# Reshaping a nanobody against a bacterial amino acid-binding protein

The surface this nanobody covers is a stretch of strands and loops on an amino acid-binding protein from Bacillota, with exposed aromatic side chains beside polar and charged ones. All structures and binding effects described here come from computation, not from laboratory measurement.

Target sequence: MMKQLSVFAENKKGAINDITKELADANINLYALLTNDSSAFAIVRMIVSDTEKAQEILKKQYLTHLDSVLAVRVSNEVGSLNRLLEDVKECNINIDYLYTTFGWDTPQPIMLIHCEEEEELEISLKNKGYDLM

Starting nanobody: QVQLQESGGGLVQAGDSLRLSCAASGRTFSDNIIGWFRQAPGKEREFVAASFDDSMVADSVKGRFTISRNNAKNTVYLQMNSLKPEDTAVYYCVAVSIIFPNIDLLDGEFAYWGQGTQVTVSS

Modelled complex:
Amino acid sequence: MMKQLSVFAENKKGAINDITKELADANINLYALLTNDSSAFAIVRMIVSDTEKAQEILKKQYLTHLDSVLAVRVSNEVGSLNRLLEDVKECNINIDYLYTTFGWDTPQPIMLIHCEEEEELEISLKNKGYDLM
Amino acid sequence: QVQLQESGGGLVQAGDSLRLSCAASGRTFSDNIIGWFRQAPGKEREFVAASFDDSMVADSVKGRFTISRNNAKNTVYLQMNSLKPEDTAVYYCVAVSIIFPNIDLLDGEFAYWGQGTQVTVSS
């Protein structure tokens, strides 16, 4: 399981730039990012090098939320993502959302997965031989 | 979908207080940021306050407005104290879902707006 920081910013020009500048000024690395825009707020979901420090800084200007996500290293081969998703489907678990990054210490893709049954999914994928972070 | 019903608007004098309510129905209330925006005539809609794990109010109303949440009643309240004529606006409740299947949704929208309630502050 990895910690994810969600930040809710008014949907106006430069909001993501402002957030990433705050992190850069605090020497916090951004490892993964997913944004979703609505007519009211953008949701900026992040994996960062220091989650608690990032939240302390950003909660001064933004609503924030801490969550956990499953992080799965996959091989960089054709079909690796599809095989993972087939294995998740076999667990009868619905994915809320997912996004990808590359490992900050290896060149392998990392799949970041949020679902209600994250602990069950983690056990199932470990039993199937996946490399979980 | 979340459906929203605002109430509590009206005409008051400067210095008075009002409490706006936003009752949510439909999908899981706890998975939504509930907030307030306002729009004065001829101006763009502006953020007022929002509630989720914590709460936040706009700098222009800090110290005068507070937001609170009653999860048992699926309701968010905006307490507006020390009202000023510049607070005159239509106040909109908004719900923003934080959990949505990004591969299942085709309409692209995850914010749901109420119809608005008028607040008028006379001097």
């Amino acid at each position: 399981m990895m910690k994810q920081l969600s930040v809710f910013a008014e949907n106006k020009k430069g909001a993501i730039n402002d957030i990433t500048k705050e992190l850069a000024d605090a020497n916090i690395n951004l490892y993964a990012l997913l944004t979703n825009d609505s007519s009211a707020f953008a949701i900026v979901r992040m994996i960062v090098s220091d989650t608690e420090k990032a939240q302390e800084i950003l909660k001064k200007q933004y609503l924030t939320h801490l969550d956990s996500v499953l992080a799965v290293r996959v091989s960089n081969e054709v079909g690796s993502l599809n095989r993972l998703l087939e294995d998740v489907k076999e667990c009868n678990i619905n994915i809320d959302y997912l996004y990808t990054t590359f490992g900050w210490d290896t060149p392998q893709p990392i799949m970041l997965i949020h679902c209600e049954e994250e602990e069950e999914l983690e056990i199932s994928l470990k039993n199937k031989g996946y490399d979980l972070m | 979908q979340v459906q929203l019903q605002e109430s509590g608007g009206g005409l008051v004098q400067a210095g008075d207080s009002l409490r706006l309510s936003c009752a949510a129905s439909g999908r899981t209330f706890s998975d939504n940021i509930i907030g307030w925006f306002r729009q004065a005539p001829g101006k763009e809609r502006e953020f007022v306050a929002a509630s989720f794990d914590d709460s936040m109010v706009a700098d222009s109303v800090k110290g005068r407005f507070t937001i609170s949440r009653n999860n048992a009643k699926n309701t968010v309240y905006l307490q507006m104290n020390s009202l000023k004529p510049e607070d005159t606006a239509v106040y909109y409740c908004v719900a923003v879902s934080i959990i949505f299947p990004n591969i299942d949704l085709l309409d692209g929208e995850f914010a749901y707006w109420g119809q608005g309630t008028q607040v008028t502050v006379s001097s």

Residues are numbered sequentially along each chain, without an antibody numbering scheme. Each step makes replacements in the nanobody and is compared with the parent, the best design so far.

## 1. What follows from D53W, E109D and A111L?

The binder's Asp53 hydrogen-bonds to target His65, Glu109 hydrogen-bonds to target Ser39, and Ala111 grazes the loop around that serine. The variant ranks far worse, with no reliable binding geometry. Lost hydrogen bonds or added bulk could be responsible.

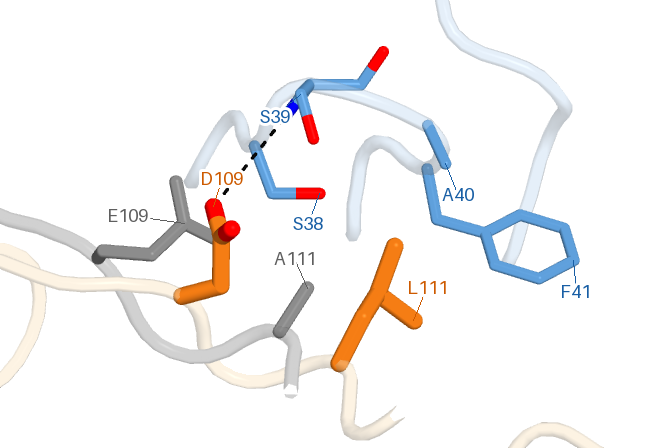
A111L and E109D beside target Ser38, Ser39, Ala40 and Phe41, with old side chains gray, new ones orange and target residues blue. In every panel, a dashed line is a polar contact in that particular model; the description keeps to bonds found in a majority of the models.

## 2. How do A50S and V96G fare?

Binder residues Ala50 and Val96 both rest against target Phe41. The result is a large predicted loss, and the model cannot place the nanobody with confidence. Both replacements remove hydrophobic character around that ring, a plausible cause.

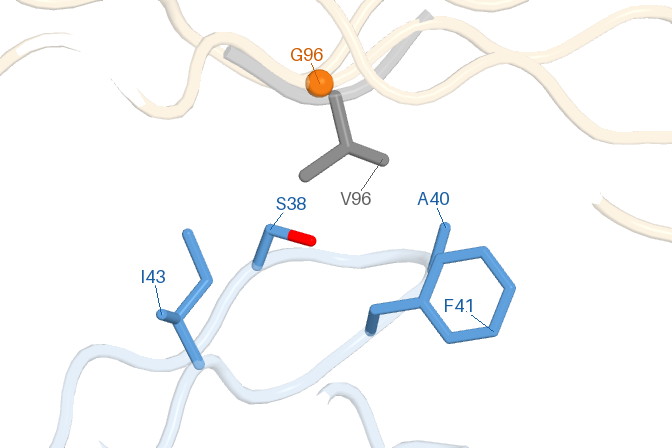
V96G, laid onto the parent's pose, near target Ser38, Ala40, Phe41 and Ile43.

## 3. What do S55R and F100I do?

The binder's Ser55 only brushes target Leu63, while Phe100 in CDR3 lies against target Asn36. This pair ranks far lower. No dependable pose emerges, so contacts cannot tell us which replacement is at fault.

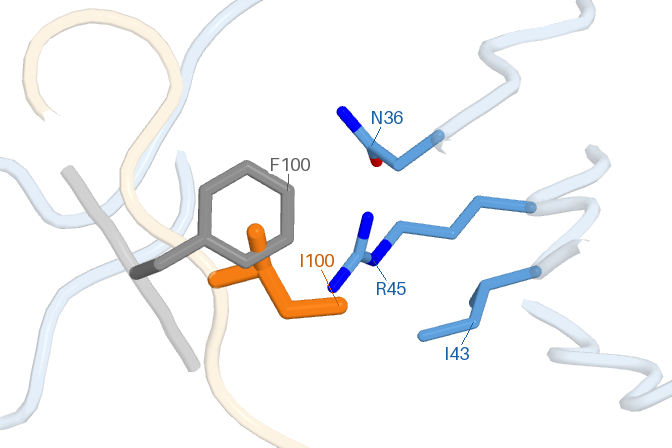
F100I with target Asn36, Ile43 and Arg45.

## 4. What happens with I99N and F100L?

In the binder, Ile99 contacts target Asp96 and Phe100 contacts target Asn36. Predicted affinity increases, and this design becomes the parent.

Leu100 keeps Asn36 and adds target Tyr97, while Asn99 sits loosely near target Asp96, Tyr97 and His114. Binder Ile98 also reaches target His65, though Glu109 loses a hydrogen bond to Ser39. An amide may suit these polar surroundings better than isoleucine, but neither replacement is tested alone.

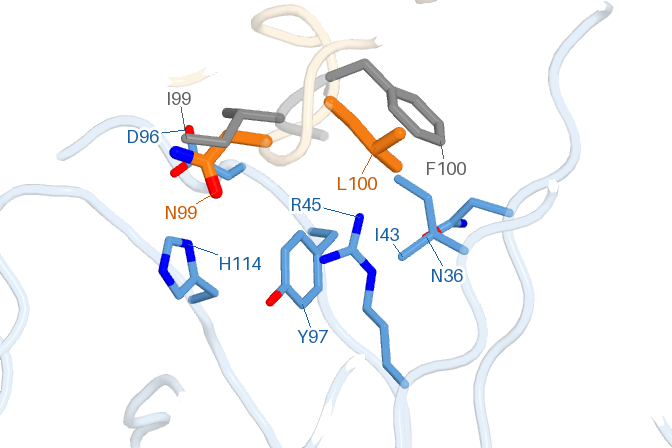
F100L and I99N among target Asn36, Arg45, Asp96, Tyr97 and His114.

## 5. Where do F52Y and I98V lead?

Binder Phe52 and Ile98 each touch target Phe8 and His65, and the backbone of Ile98 hydrogen-bonds to target Arg45. The design ranks far worse.

Tyr52 retains only His65, and Val98 only Phe8 and the backbone bond. Binder Phe110 also lets go of target residues 36 to 38. The combination appears to loosen packing in two places.

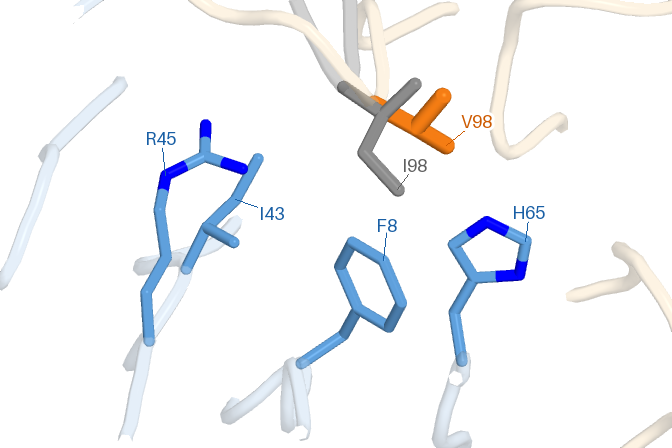
I98V beside target Phe8, Ile43, Arg45 and His65.

## 6. What comes of A50M and N102E?

The binder's Ala50 touches target Phe41, and Asn102 touches target Asn94. The ranking is essentially unchanged, so the parent stays.

Met50 spans Phe41 and target Leu63, whereas Glu102 finds no lasting partner. There is evidently room for a longer hydrophobic side chain at 50, though gains and losses may cancel.

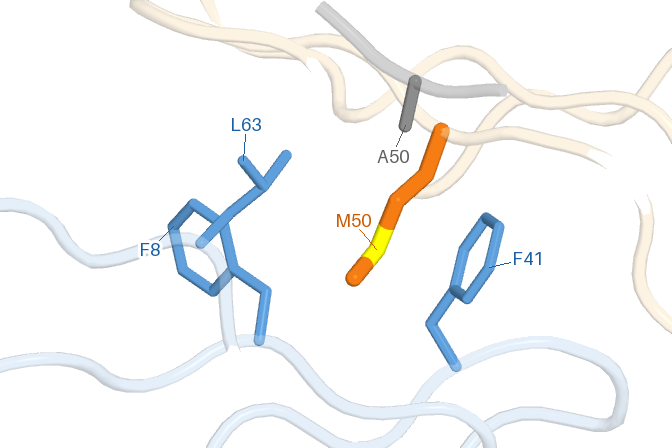
A50M with target Phe8, Phe41 and Leu63.

## 7. What is the effect of M56Y, N99F and F110Q?

Binder Met56 lies along target Gln61, Tyr62 and Leu63, and Asn99 is in light contact near target Asp96. Phe110 covers target Asn36, Asp37, Ser38 and Ile43. Predicted affinity decreases.

Tyr56 hydrogen-bonds to the Gln61 backbone but leaves Tyr62 and Leu63, and Gln110 keeps only Ser38. Phe99 settles against target Asp96 and His114, but binder Phe52 and Ile98 both lose Phe8. The lost packing probably outweighs the additions.

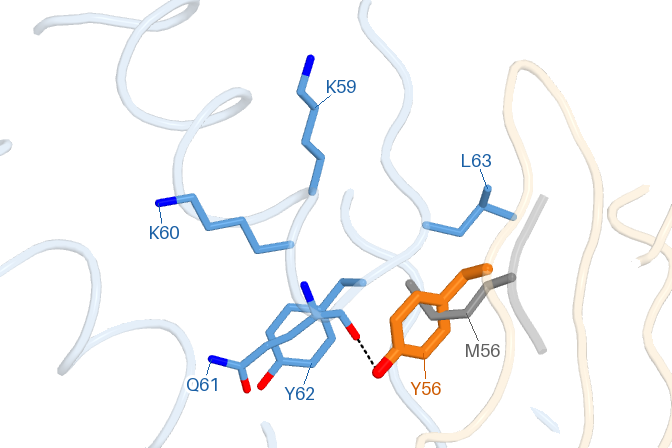
M56Y beside target residues Lys59 through Leu63.

## 8. How do F52H, S97V and F110L compare?

The binder's Phe52 meets target Phe8 and His65, Ser97 skims target Ile43, and Phe110 covers Ile43 and residues 36 to 38. The variant ranks about level with the parent, which is kept.

His52 hydrogen-bonds to His65 as binder Asp53 stops doing so. Val97 remains peripheral, and Leu110 holds Asn36 and Ile43. Binder Asn99 gains hydrogen bonds to target Arg45, Asp67 and Tyr97, which may offset the reduced packing.

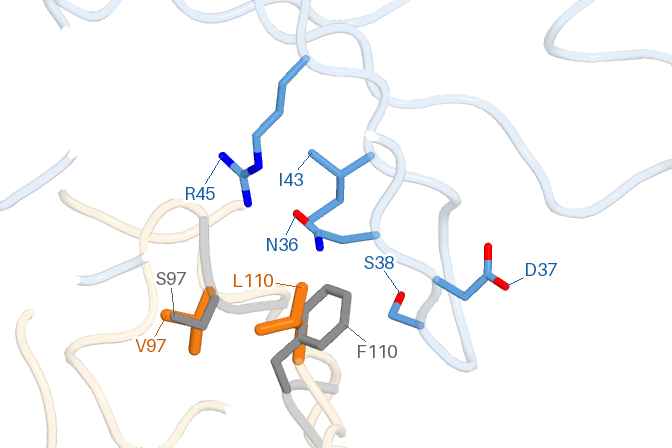
F110L and S97V near target Asn36, Asp37, Ser38, Ile43 and Arg45.

## 9. What do L100F, F110G and A111E bring?

Binder Leu100 touches target Asn36 and Tyr97, Phe110 covers target Ile43 and residues 36 to 38, and Ala111 hardly reaches the Ser39 loop. The predicted gain is large, and this is the new parent.

Gly110 makes no stable contact, but Phe100 now lies on Asn36, Ser38 and Ile43, and its backbone hydrogen-bonds to target Arg45. Glu111 hydrogen-bonds to target Ser38 and Ser39 and to the backbone of Ser39 and Ala40. Binder Met56 adds target Ala9 and Phe41.

Removing one ring seems to free space for the other, while serine hydroxyls and backbone amides are natural partners for a carboxylate. The credit belongs to the three replacements together.

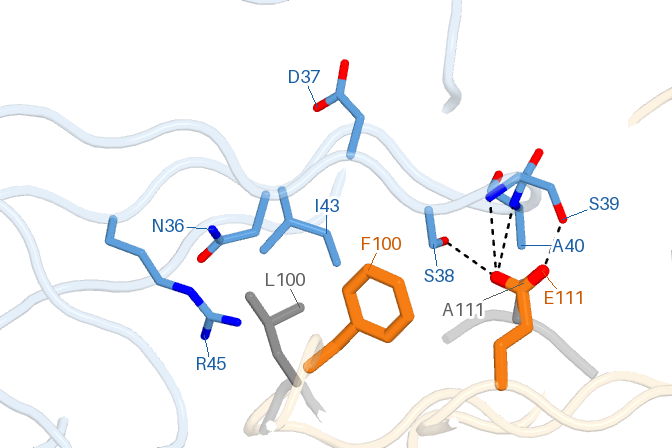
L100F and A111E with target Asn36, Ser38, Ser39, Ala40, Ile43 and Arg45.

## 10. How does the design respond to I98T, F100L and P101L?

The binder's Ile98 touches target Phe8 and His65, Phe100 covers target Asn36, Ser38 and Ile43, and Pro101 meets target Asn36 and Tyr97. The variant ranks far lower.

Thr98 loses His65, and both leucines make only glancing contact. Leucine at 100 accompanies a gain in step 4, but with Phe110 gone it may be too small. Losing proline may also relax the loop.

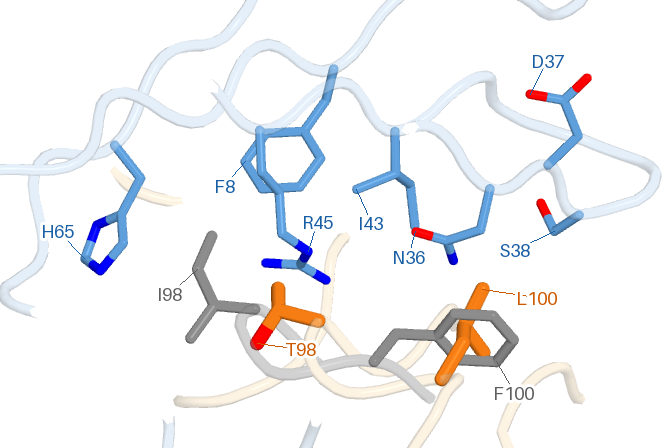
F100L and I98T with target Phe8, Asn36, Ile43, Arg45 and His65.

## 11. What follows from I33R, D54S and V96T?

Binder Ile33 in CDR1 contacts target Phe8, Phe41 and Leu63. Val96 shares Phe41, and Asp54 lies loosely by target Lys59 and Leu63. Predicted affinity decreases sharply, and the placement becomes uncertain. Putting a charge and a hydroxyl against a hydrophobic patch is a likely cause.

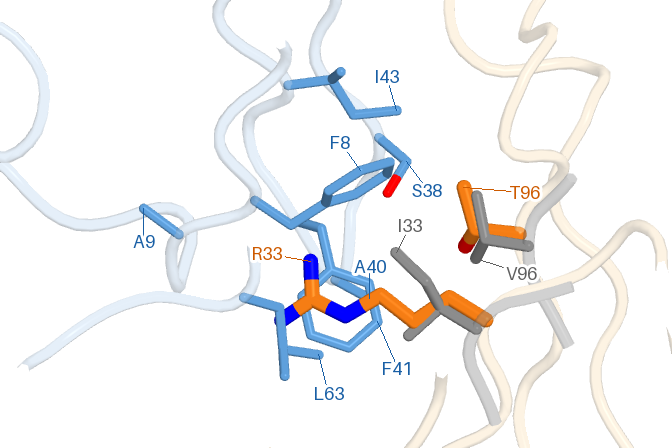
I33R and V96T near target Phe8, Phe41, Ile43 and Leu63.

## 12. What happens with I33E, D54W and E111N?

The binder's Ile33 sits on that same patch, Asp54 is at its edge, and Glu111 hydrogen-bonds to the target's Ser38 to Ala40 loop. This design ranks far worse and has no trustworthy pose. Burying a charge at 33 is probably costly, and a shorter, neutral residue at 111 may not sustain the hydrogen bonds.

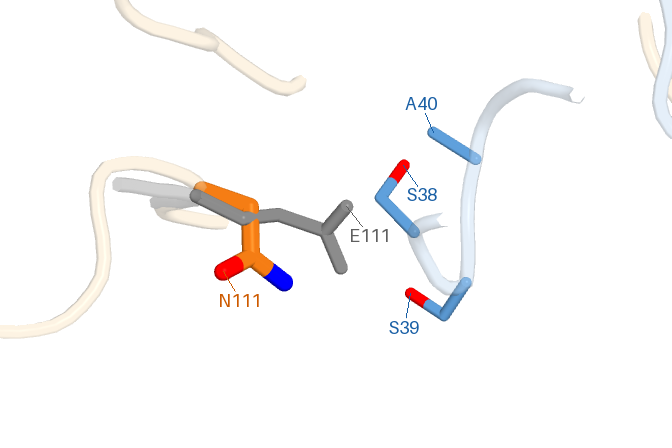
E111N, laid onto the parent's pose, beside target Ser38, Ser39 and Ala40.

## 13. Where do S55R and F100K lead?

Binder Ser55 grazes target Leu63, while Phe100 covers target Asn36, Ser38 and Ile43 and bonds to Arg45 through its backbone. The outcome is a large predicted loss.

Lys100 gives up those contacts for a salt bridge with target Asp96, apparently a poor trade. Arg55 remains marginal, but it also features in step 3 and cannot be cleared.

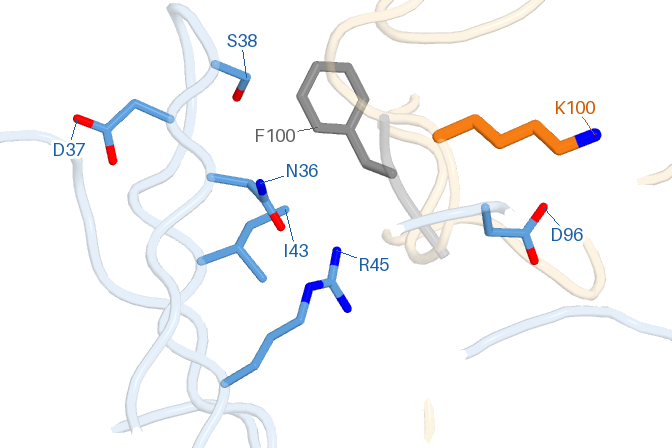
F100K with target Asn36, Ser38, Ile43, Arg45 and Asp96.

## 14. What comes of I33K, I98N and I103V?

The binder's Ile33 touches target Phe8, Phe41 and Leu63. Ile98 touches Phe8 and His65, and Ile103 pairs with the backbone of target Ile95 and Asp96. The design ranks far below the parent.

Lys33 hydrogen-bonds to His65 but abandons Phe41 and Leu63. Asn98 loses its packing and its backbone bond to target Arg45. Val103 keeps the Asp96 pairing, so the two polar replacements are the likelier causes.

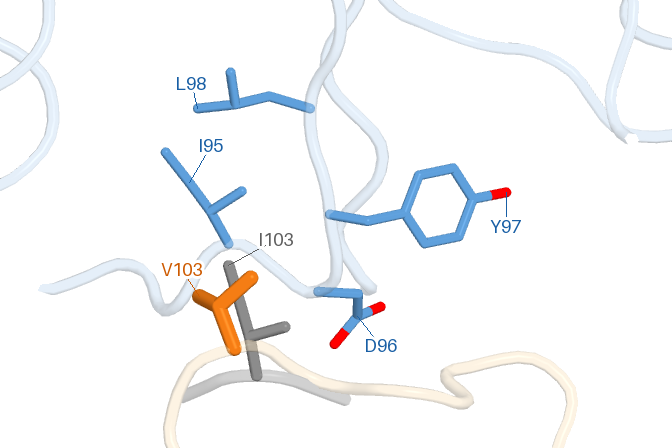
I103V beside target Ile95, Asp96, Tyr97 and Leu98.

## 15. What do S97N, I98V and N102R do?

Binder Ser97 has no persistent partner, Ile98 contacts target Phe8, His65 and Arg45, and Asn102 pairs with the backbone of target Asp96. The variant ranks higher and is carried forward.

Arg102 keeps that pairing and adds salt bridges to target Asp96 and Glu116. Val98 preserves the isoleucine's contacts, unlike in step 5, and Asn97 stays off the target. Binder Trp113 gains a hydrogen bond to target Ser39. Charge complementarity is the most plausible explanation, though it is not isolated.

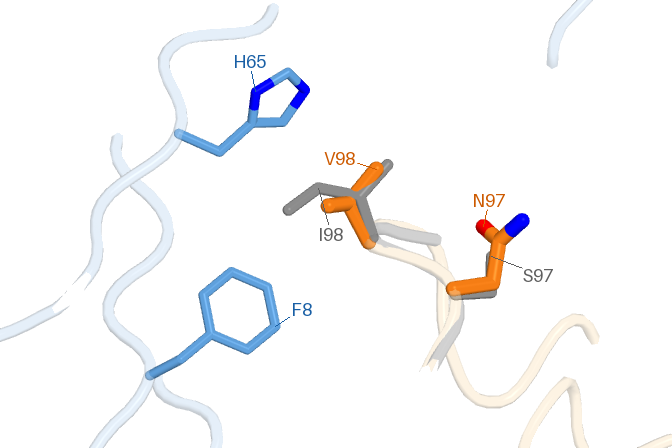
I98V and S97N with target Phe8 and His65.

## The resulting design

The design from step 15 is the best overall and ranks far better than the start, with a confidently modelled interface. It carries S97N, I98V, I99N, N102R, F110G and A111E, all in CDR3.

Final nanobody: QVQLQESGGGLVQAGDSLRLSCAASGRTFSDNIIGWFRQAPGKEREFVAASFDDSMVADSVKGRFTISRNNAKNTVYLQMNSLKPEDTAVYYCVAVNVNFPRIDLLDGEGEYWGQGTQVTVSS

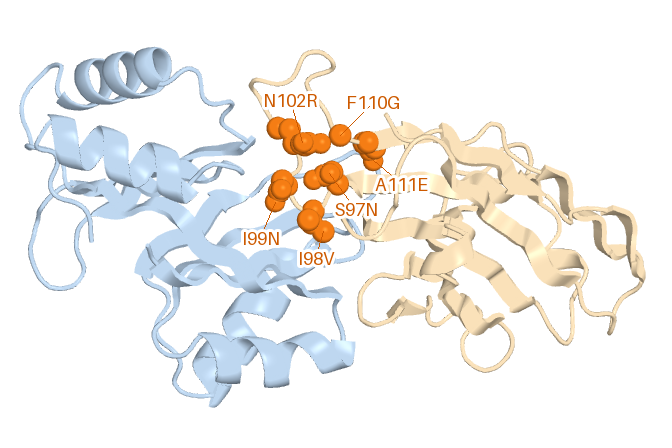
The final complex, with the target pale blue, the binder pale orange and side chains that differ from the start as orange spheres.

## What this target wants

The predictions favor hydrophobic cover for the target's Phe8, Phe41 and Leu63, supplied by binder Ile33, Ala50, Met56, Val96 and valine or isoleucine at 98. They favor Phe100 over target Ser38 and Ile43, in combination with Gly110 and a glutamate at 111 that hydrogen-bonds to the serine loop.

Binder residues 98 and 100 also bond through their backbones to target Arg45, and residues 102 to 104 pair with target Ile95 and Asp96. Arginine at 102 suits the acidic Asp96 and Glu116.

The predictions argue against either charge at 33, polar residues at 98, glycine or threonine at 96, and trading packing for a lone polar contact. Because every step combines replacements, these preferences are inferences that may depend on neighboring residues.